Nanobody substitutions against an S4 domain protein

The target is an RNA-binding S4 domain-containing protein from Hyphomicrobiales.

Target sequence: MNSGENRQRLDKWLWHARIIKTRTGAAQFIIQGHVRVNSKRVEQSAKPVGAGDVLTIAFHNRVVVLEVLACADRRGPYAEATKLYRLIEGRLGPSLETPESPD

Starting nanobody, numbered sequentially along the chain: EVQLVESGGGLVQPGGSLRLSCAASDYTSSIFGMGWYRQAPGKGREFVAAISRRGNTAYADSVKGRFTISRDNSKNTVYLQMNSLRAEDTAVYYCAAYSWDRGFKTYWGQGTQVTVSS

All structures and binding effects here are computed estimates that only experiments could confirm.

The first variant, N56E, replaces a CDR2 asparagine that lies against the target's Glu43 and Gln44. It ranks far below the starting design, and the model cannot place it reliably. In these surroundings, the new carboxylate may be repelled by that of Glu43.

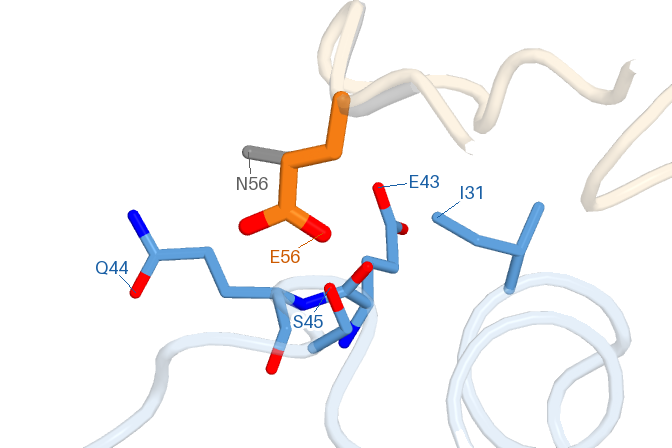
N56E near the target's Glu43 and Gln44, with the old side chain gray, the new one orange and target residues blue. Each close-up shows one of several predicted models, with close polar atoms joined by dashes; the discussion ignores those that don't recur across predictions.

In CDR3, Tyr98 rests against the target's Gln32, and Y98G removes its side chain. The variant scores far below the start and has no dependable binding position. An aromatic ring offers a broad face to a glutamine, which glycine cannot supply.

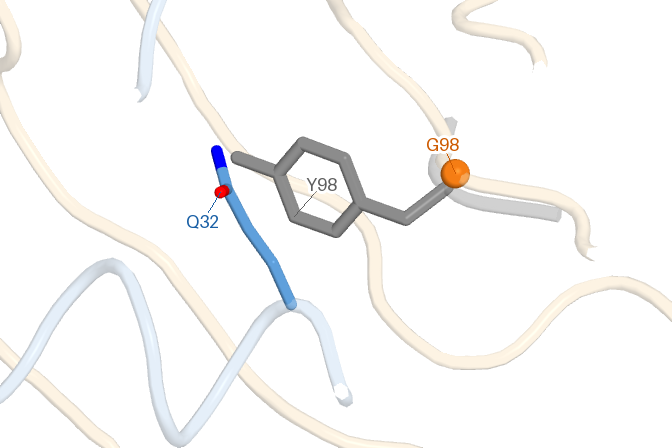
Y98G beside the target's Gln32.

Y98R exchanges the same ring over Gln32 for a long, positively charged side chain. By the model, this variant is much less likely to bind, and its placement is uncertain. Size alone apparently does not replace the ring.

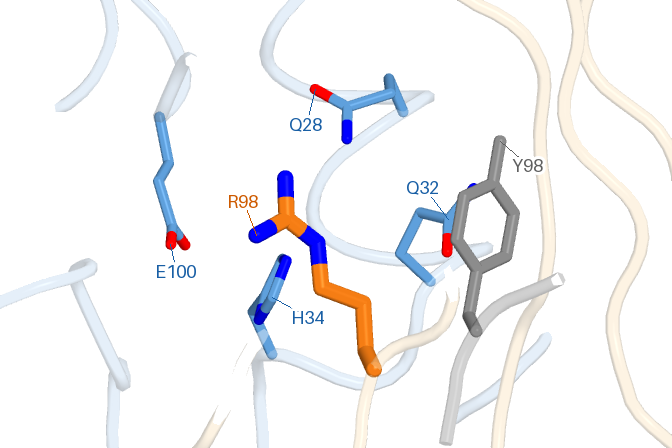
Y98R with the target's Gln28, Gln32, His34 and Glu100.

Y98D puts a short acid in place of that tyrosine. It too ranks far lower, with no settled pose. Since both charges fare badly, the loss of aromatic surface is the simplest explanation.

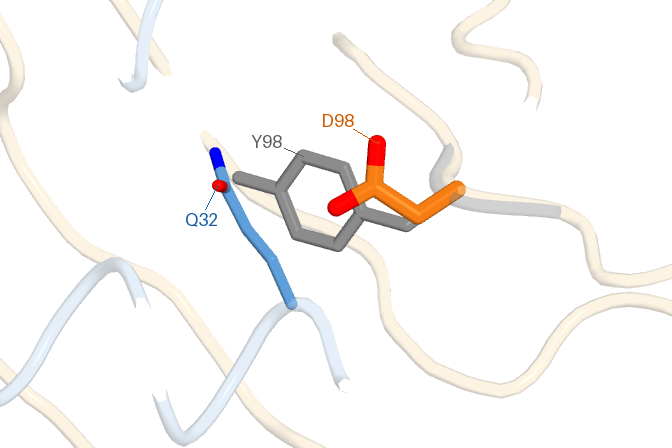
Y98D next to the target's Gln32.

The next variant combines A58V, Y98W and W100H. The binder's Ala58 touches the target's Ala27, and Tyr98 meets Gln32. Its Trp100 hydrogen-bonds to the Gln32 backbone and contacts the target's Gly33, His34, Arg41 and Ala58. The combination ranks higher and becomes the best design so far. Val58 reaches the target's Ile31 as well as Ala27, Trp98 stays against Gln32, and His100 keeps the backbone bond and the contacts with Gly33 and Arg41. Extra nonpolar contact may contribute, though no single substitution can be credited.

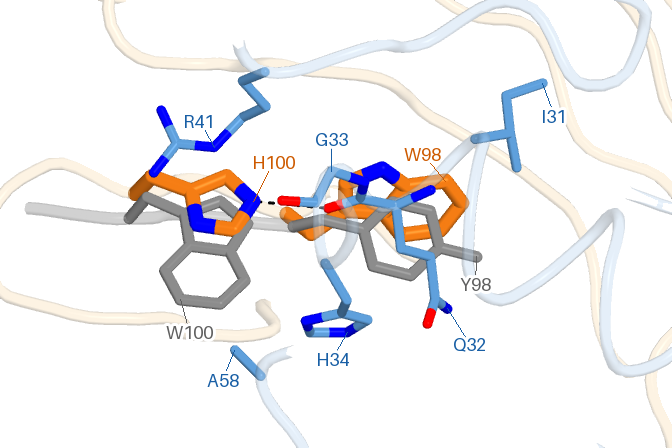
W100H and Y98W with the target's Gln32, Gly33, His34 and Arg41.

On this new background, F32Y, N56R and W98R are tried together. Phe32 in CDR1 touches the target's Gln32, Gly33, Arg41 and Glu43. The binder's Asn56 now hydrogen-bonds to Glu43 and touches Gln44, while its Trp98 covers Gln32. The variant scores far below the best design so far and cannot be placed with confidence. Arginine at 98 has already fared badly and could be responsible.

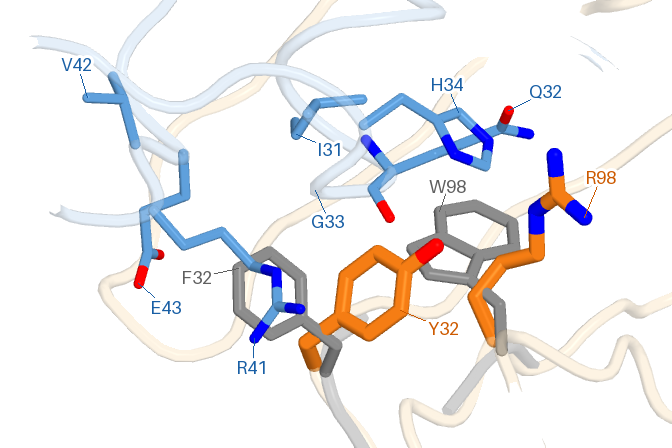
F32Y and W98R near the target's Gln32, Gly33, Arg41 and Glu43.

G33S changes a binder glycine with no consistent target contact, while W98Y and H100W restore the original rings at the two positions facing the target's Gln32. The set is expected to hurt binding greatly, and no reliable complex emerges. Both rings are tolerated in the starting design, so the serine may be at fault, or the rings may suit Val58 poorly.

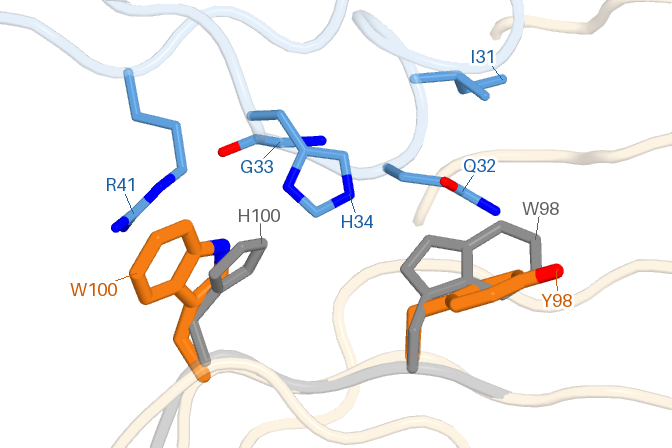
H100W and W98Y around the target's Gln32, Gly33, His34 and Arg41.

V58Y, W98S and F104N alter Val58, against the target's Ala27 and Ile31, along with Trp98 over Gln32 and Phe104 over Gln32 and His34. This variant ranks far lower, its pose unresolved. It removes two rings from around Gln32 and adds bulk at 58, and either could be costly.

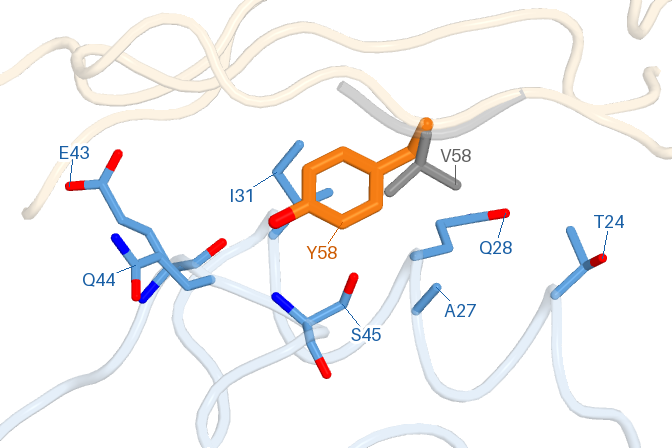
V58Y with the target's Thr24, Ala27, Gln28 and Ile31.

R53K and T57N change CDR2 residues that only graze the target's Glu43 and Ile31, and F104T replaces the ring against Gln32 and His34. The model finds binding much less likely and gives no firm placement. Phe104 has the most contact to lose, making it the leading suspect.

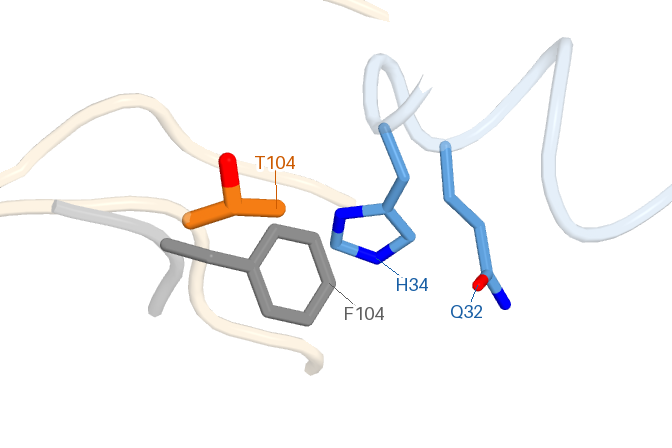
F104T beside the target's Gln32 and His34.

A50Y, R54L and N56D all fall in CDR2, where Ala50 touches the target's Ile31, Arg54 lies along Glu43 with a backbone hydrogen bond, and Asn56 also bonds to Glu43. The variant scores far lower and lacks a trustworthy pose. Tyrosine may crowd Ile31, and aspartate may repel Glu43.

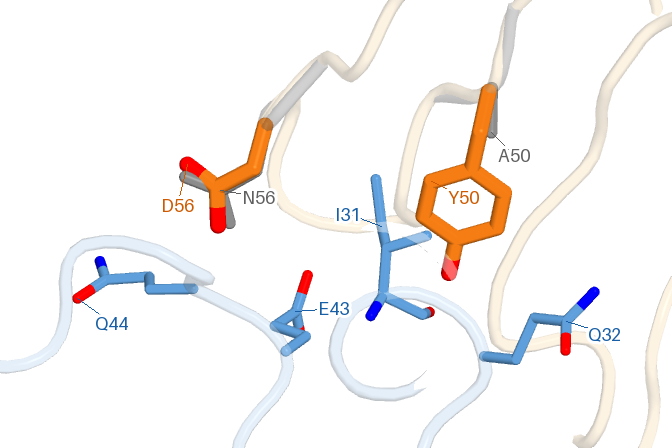
N56D and A50Y near the target's Ile31, Glu43 and Gln44.

Another variant joins F32M, A50V and S52Y. The binder's Phe32 spans the target's Gln32, Gly33, Arg41 and Glu43, its Ala50 and Ser52 both meet Ile31, and Ser52 hydrogen-bonds to Glu43. It ranks far lower, with its position in doubt. Enlarging two small residues beside Ile31 plausibly obstructs the fit.

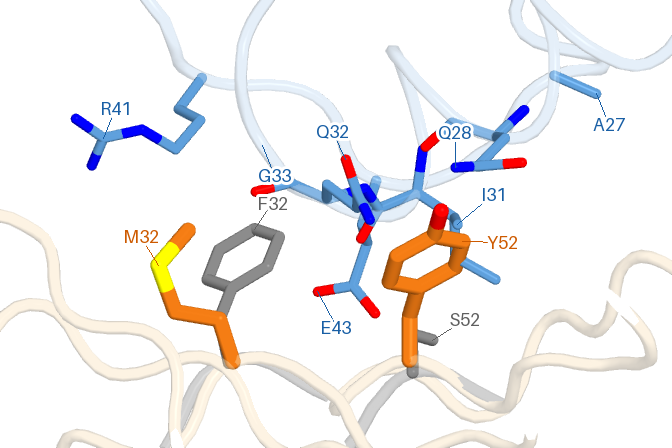
F32M and S52Y with the target's Ile31, Gln32, Arg41 and Glu43.

A50L alone enlarges the alanine that touches the target's Ile31. It is expected to hurt considerably, and the model settles on no pose. Leucine suits isoleucine chemically, so the likely problem is lack of room.

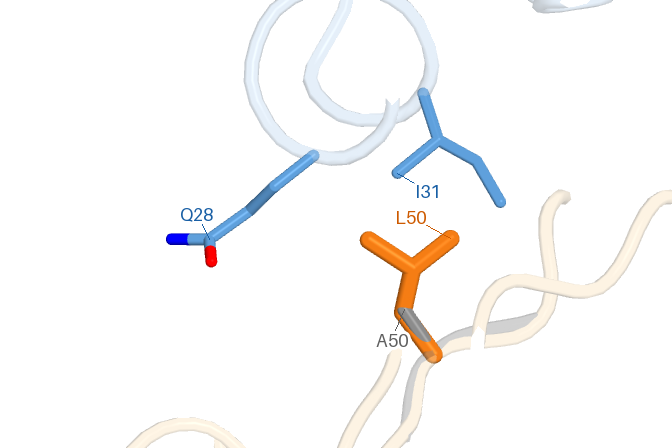
A50L beside the target's Gln28 and Ile31.

T57I and V58Q change a threonine at the fringe of the target's Ile31 and the valine against Ala27 and Ile31. The pair scores far below the best design so far, without a reliable placement. A polar amide is probably a poor match for this nonpolar patch, although T57I may share the blame.

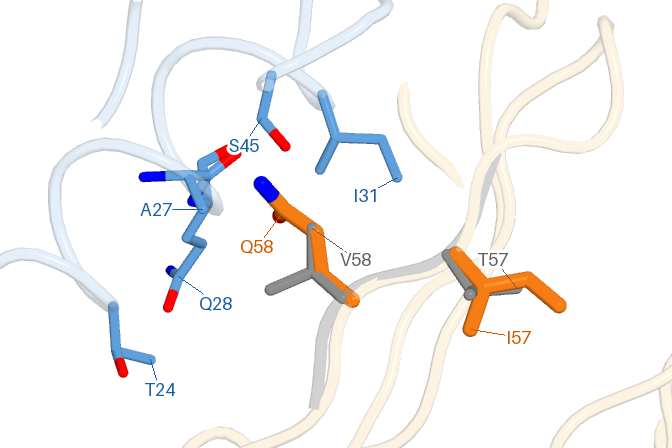
V58Q and T57I near the target's Ala27 and Ile31.

W98K swaps the ring over the target's Gln32 for a flexible, charged chain. The variant ranks far lower. Lys98 still touches Gln32, but other contacts shift: the binder's Ala50 moves from Ile31 to Gln32, Asn56 bonds to the backbone of Glu43 instead, and His100 loses its bond to the Gln32 backbone. The ring may therefore help hold its neighbors in register.

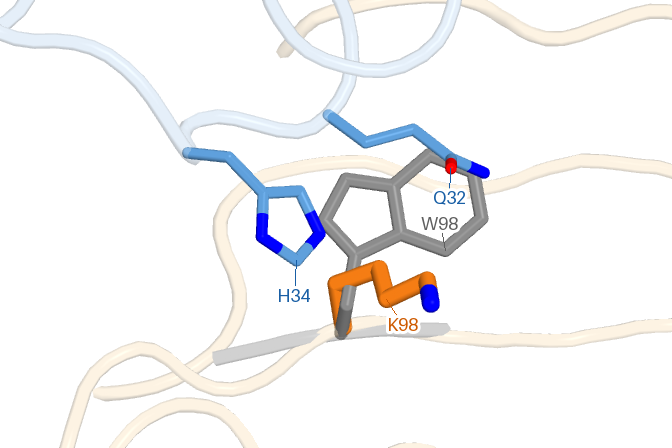
W98K with the target's Gln32 and His34.

N56R, now alone, replaces the asparagine that bonds to the target's Glu43 and touches Gln44. Binding is much less likely by the model, and the pose is uncertain. A positive charge near Glu43 is evidently not enough, perhaps because arginine fits the space badly.

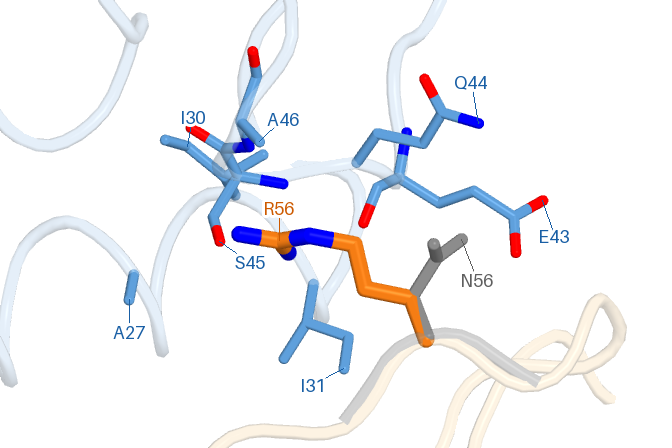
N56R among the target's Ile31, Glu43, Gln44 and Ser45.

H100Q replaces the histidine that bonds to the target's Gln32 backbone and touches Gly33 and Arg41. It scores far lower and yields no dependable complex. Glutamine can also donate a hydrogen bond, so a rigid ring, shared by histidine and tryptophan, may be what positions the donor.

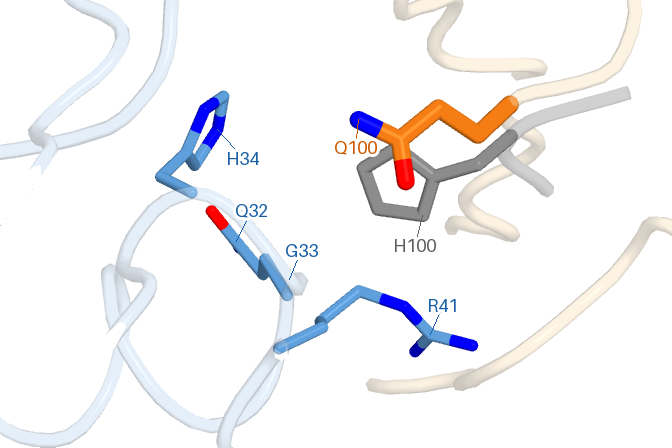
H100Q with the target's Gln32, Gly33, His34 and Arg41.

S52N and N56E together change two residues that hydrogen-bond to the target's Glu43, with Ser52 also touching Ile31 and Asn56 touching Gln44. The pair ranks higher and becomes the best design so far. Asn52 bonds to the backbones of Ile31 and Glu43, Glu56 lies against Ile31 and Gln44, and the binder's Arg53 gains a salt bridge to Glu43. Meanwhile, its Phe32 loses contact with the target's Gln32 and Gly33, and its Tyr37 loses a bond to Gln32. N56E ranks far lower on the starting design, so its effect depends on context. Here Asn52 may anchor the loop while Arg53 offsets the charge of Glu43.

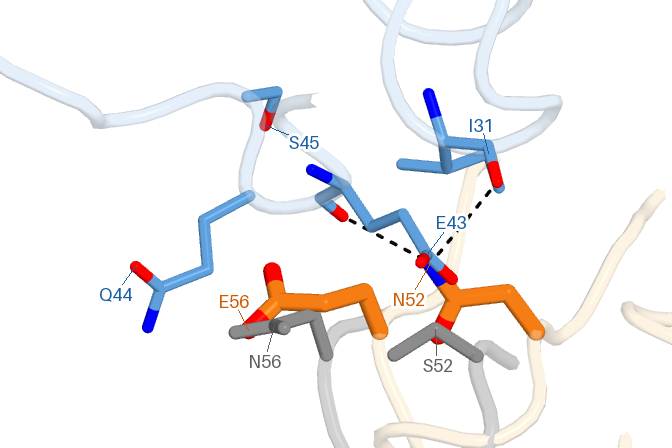
N56E and S52N with the target's Ile31, Glu43, Gln44 and Ser45.

R54I replaces an arginine that now lies against the target's Glu43 and Gln44. The substitution is expected to help and is carried forward. Ile54 keeps both contacts, and the neighboring Arg53 makes added contact with Glu43. Position 54 seems to need no charge here, and a compact side chain may let Arg53 settle closer.

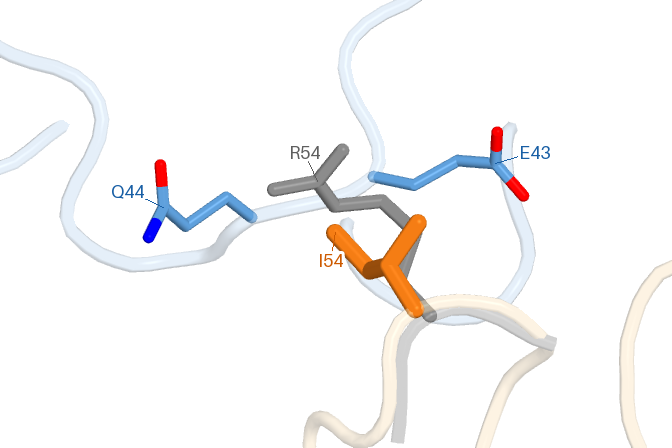
R54I beside the target's Glu43 and Gln44.

A50L and F104Y change Ala50, now only brushing the target's Ile31, and Phe104, which meets Gln32, His34 and Pro99. The variant scores far below the best design so far and cannot be placed reliably. Leucine at 50 has already fared badly alone, so the effect of the added hydroxyl at 104 remains unknown.

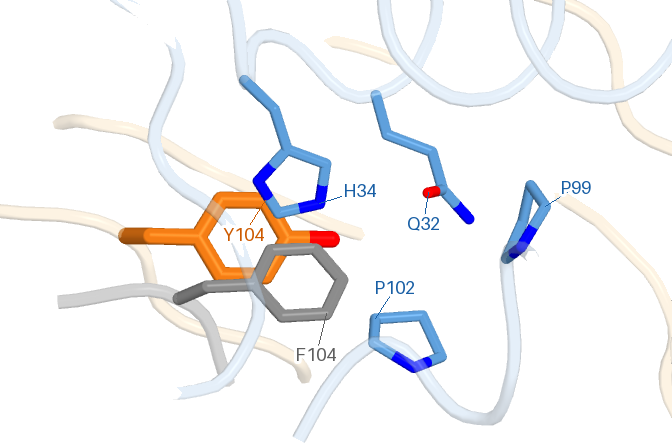
F104Y with the target's Gln32, His34, Pro99 and Pro102.

The best design overall carries S52N, R54I, N56E, A58V, Y98W and W100H. It ranks far above the start, and its interface is predicted with confidence.

Final sequence: EVQLVESGGGLVQPGGSLRLSCAASDYTSSIFGMGWYRQAPGKGREFVAAINRIGETVYADSVKGRFTISRDNSKNTVYLQMNSLRAEDTAVYYCAAWSHDRGFKTYWGQGTQVTVSS

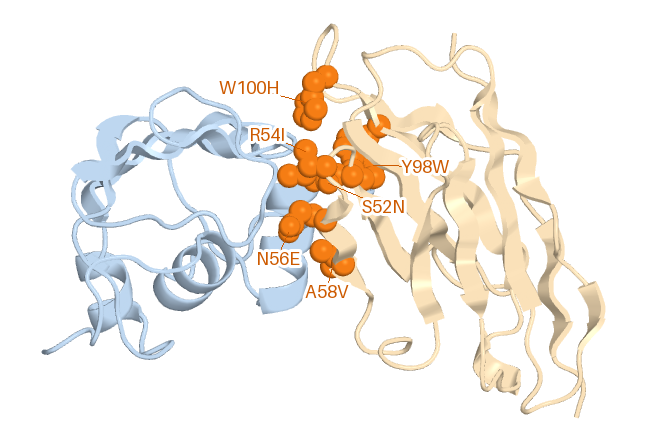
The final complex, with the target pale blue, the binder pale orange and the side chains that differ from the start as orange spheres.

Around the target's Gln32, the predictions favor rings in CDR3: tryptophan or tyrosine at 98, a ring that can hydrogen-bond to the target backbone at 100, and phenylalanine at 104, though that position is never varied alone. Against the target's Ala27 and Ile31, they favor modest nonpolar side chains, alanine at 50 and valine at 58. Along Ile31, Glu43 and Gln44, they favor a CDR2 with Asn52 bonding to the backbone, Arg53 pairing with Glu43, and Ile54 and Glu56 lying against the surface.

The predictions argue against bulk at binder position 50, glycine or charged residues at 98, glutamine at 100 and arginine at 56. Glutamate at 56 is favored only in the company of Asn52 and the earlier retained substitutions.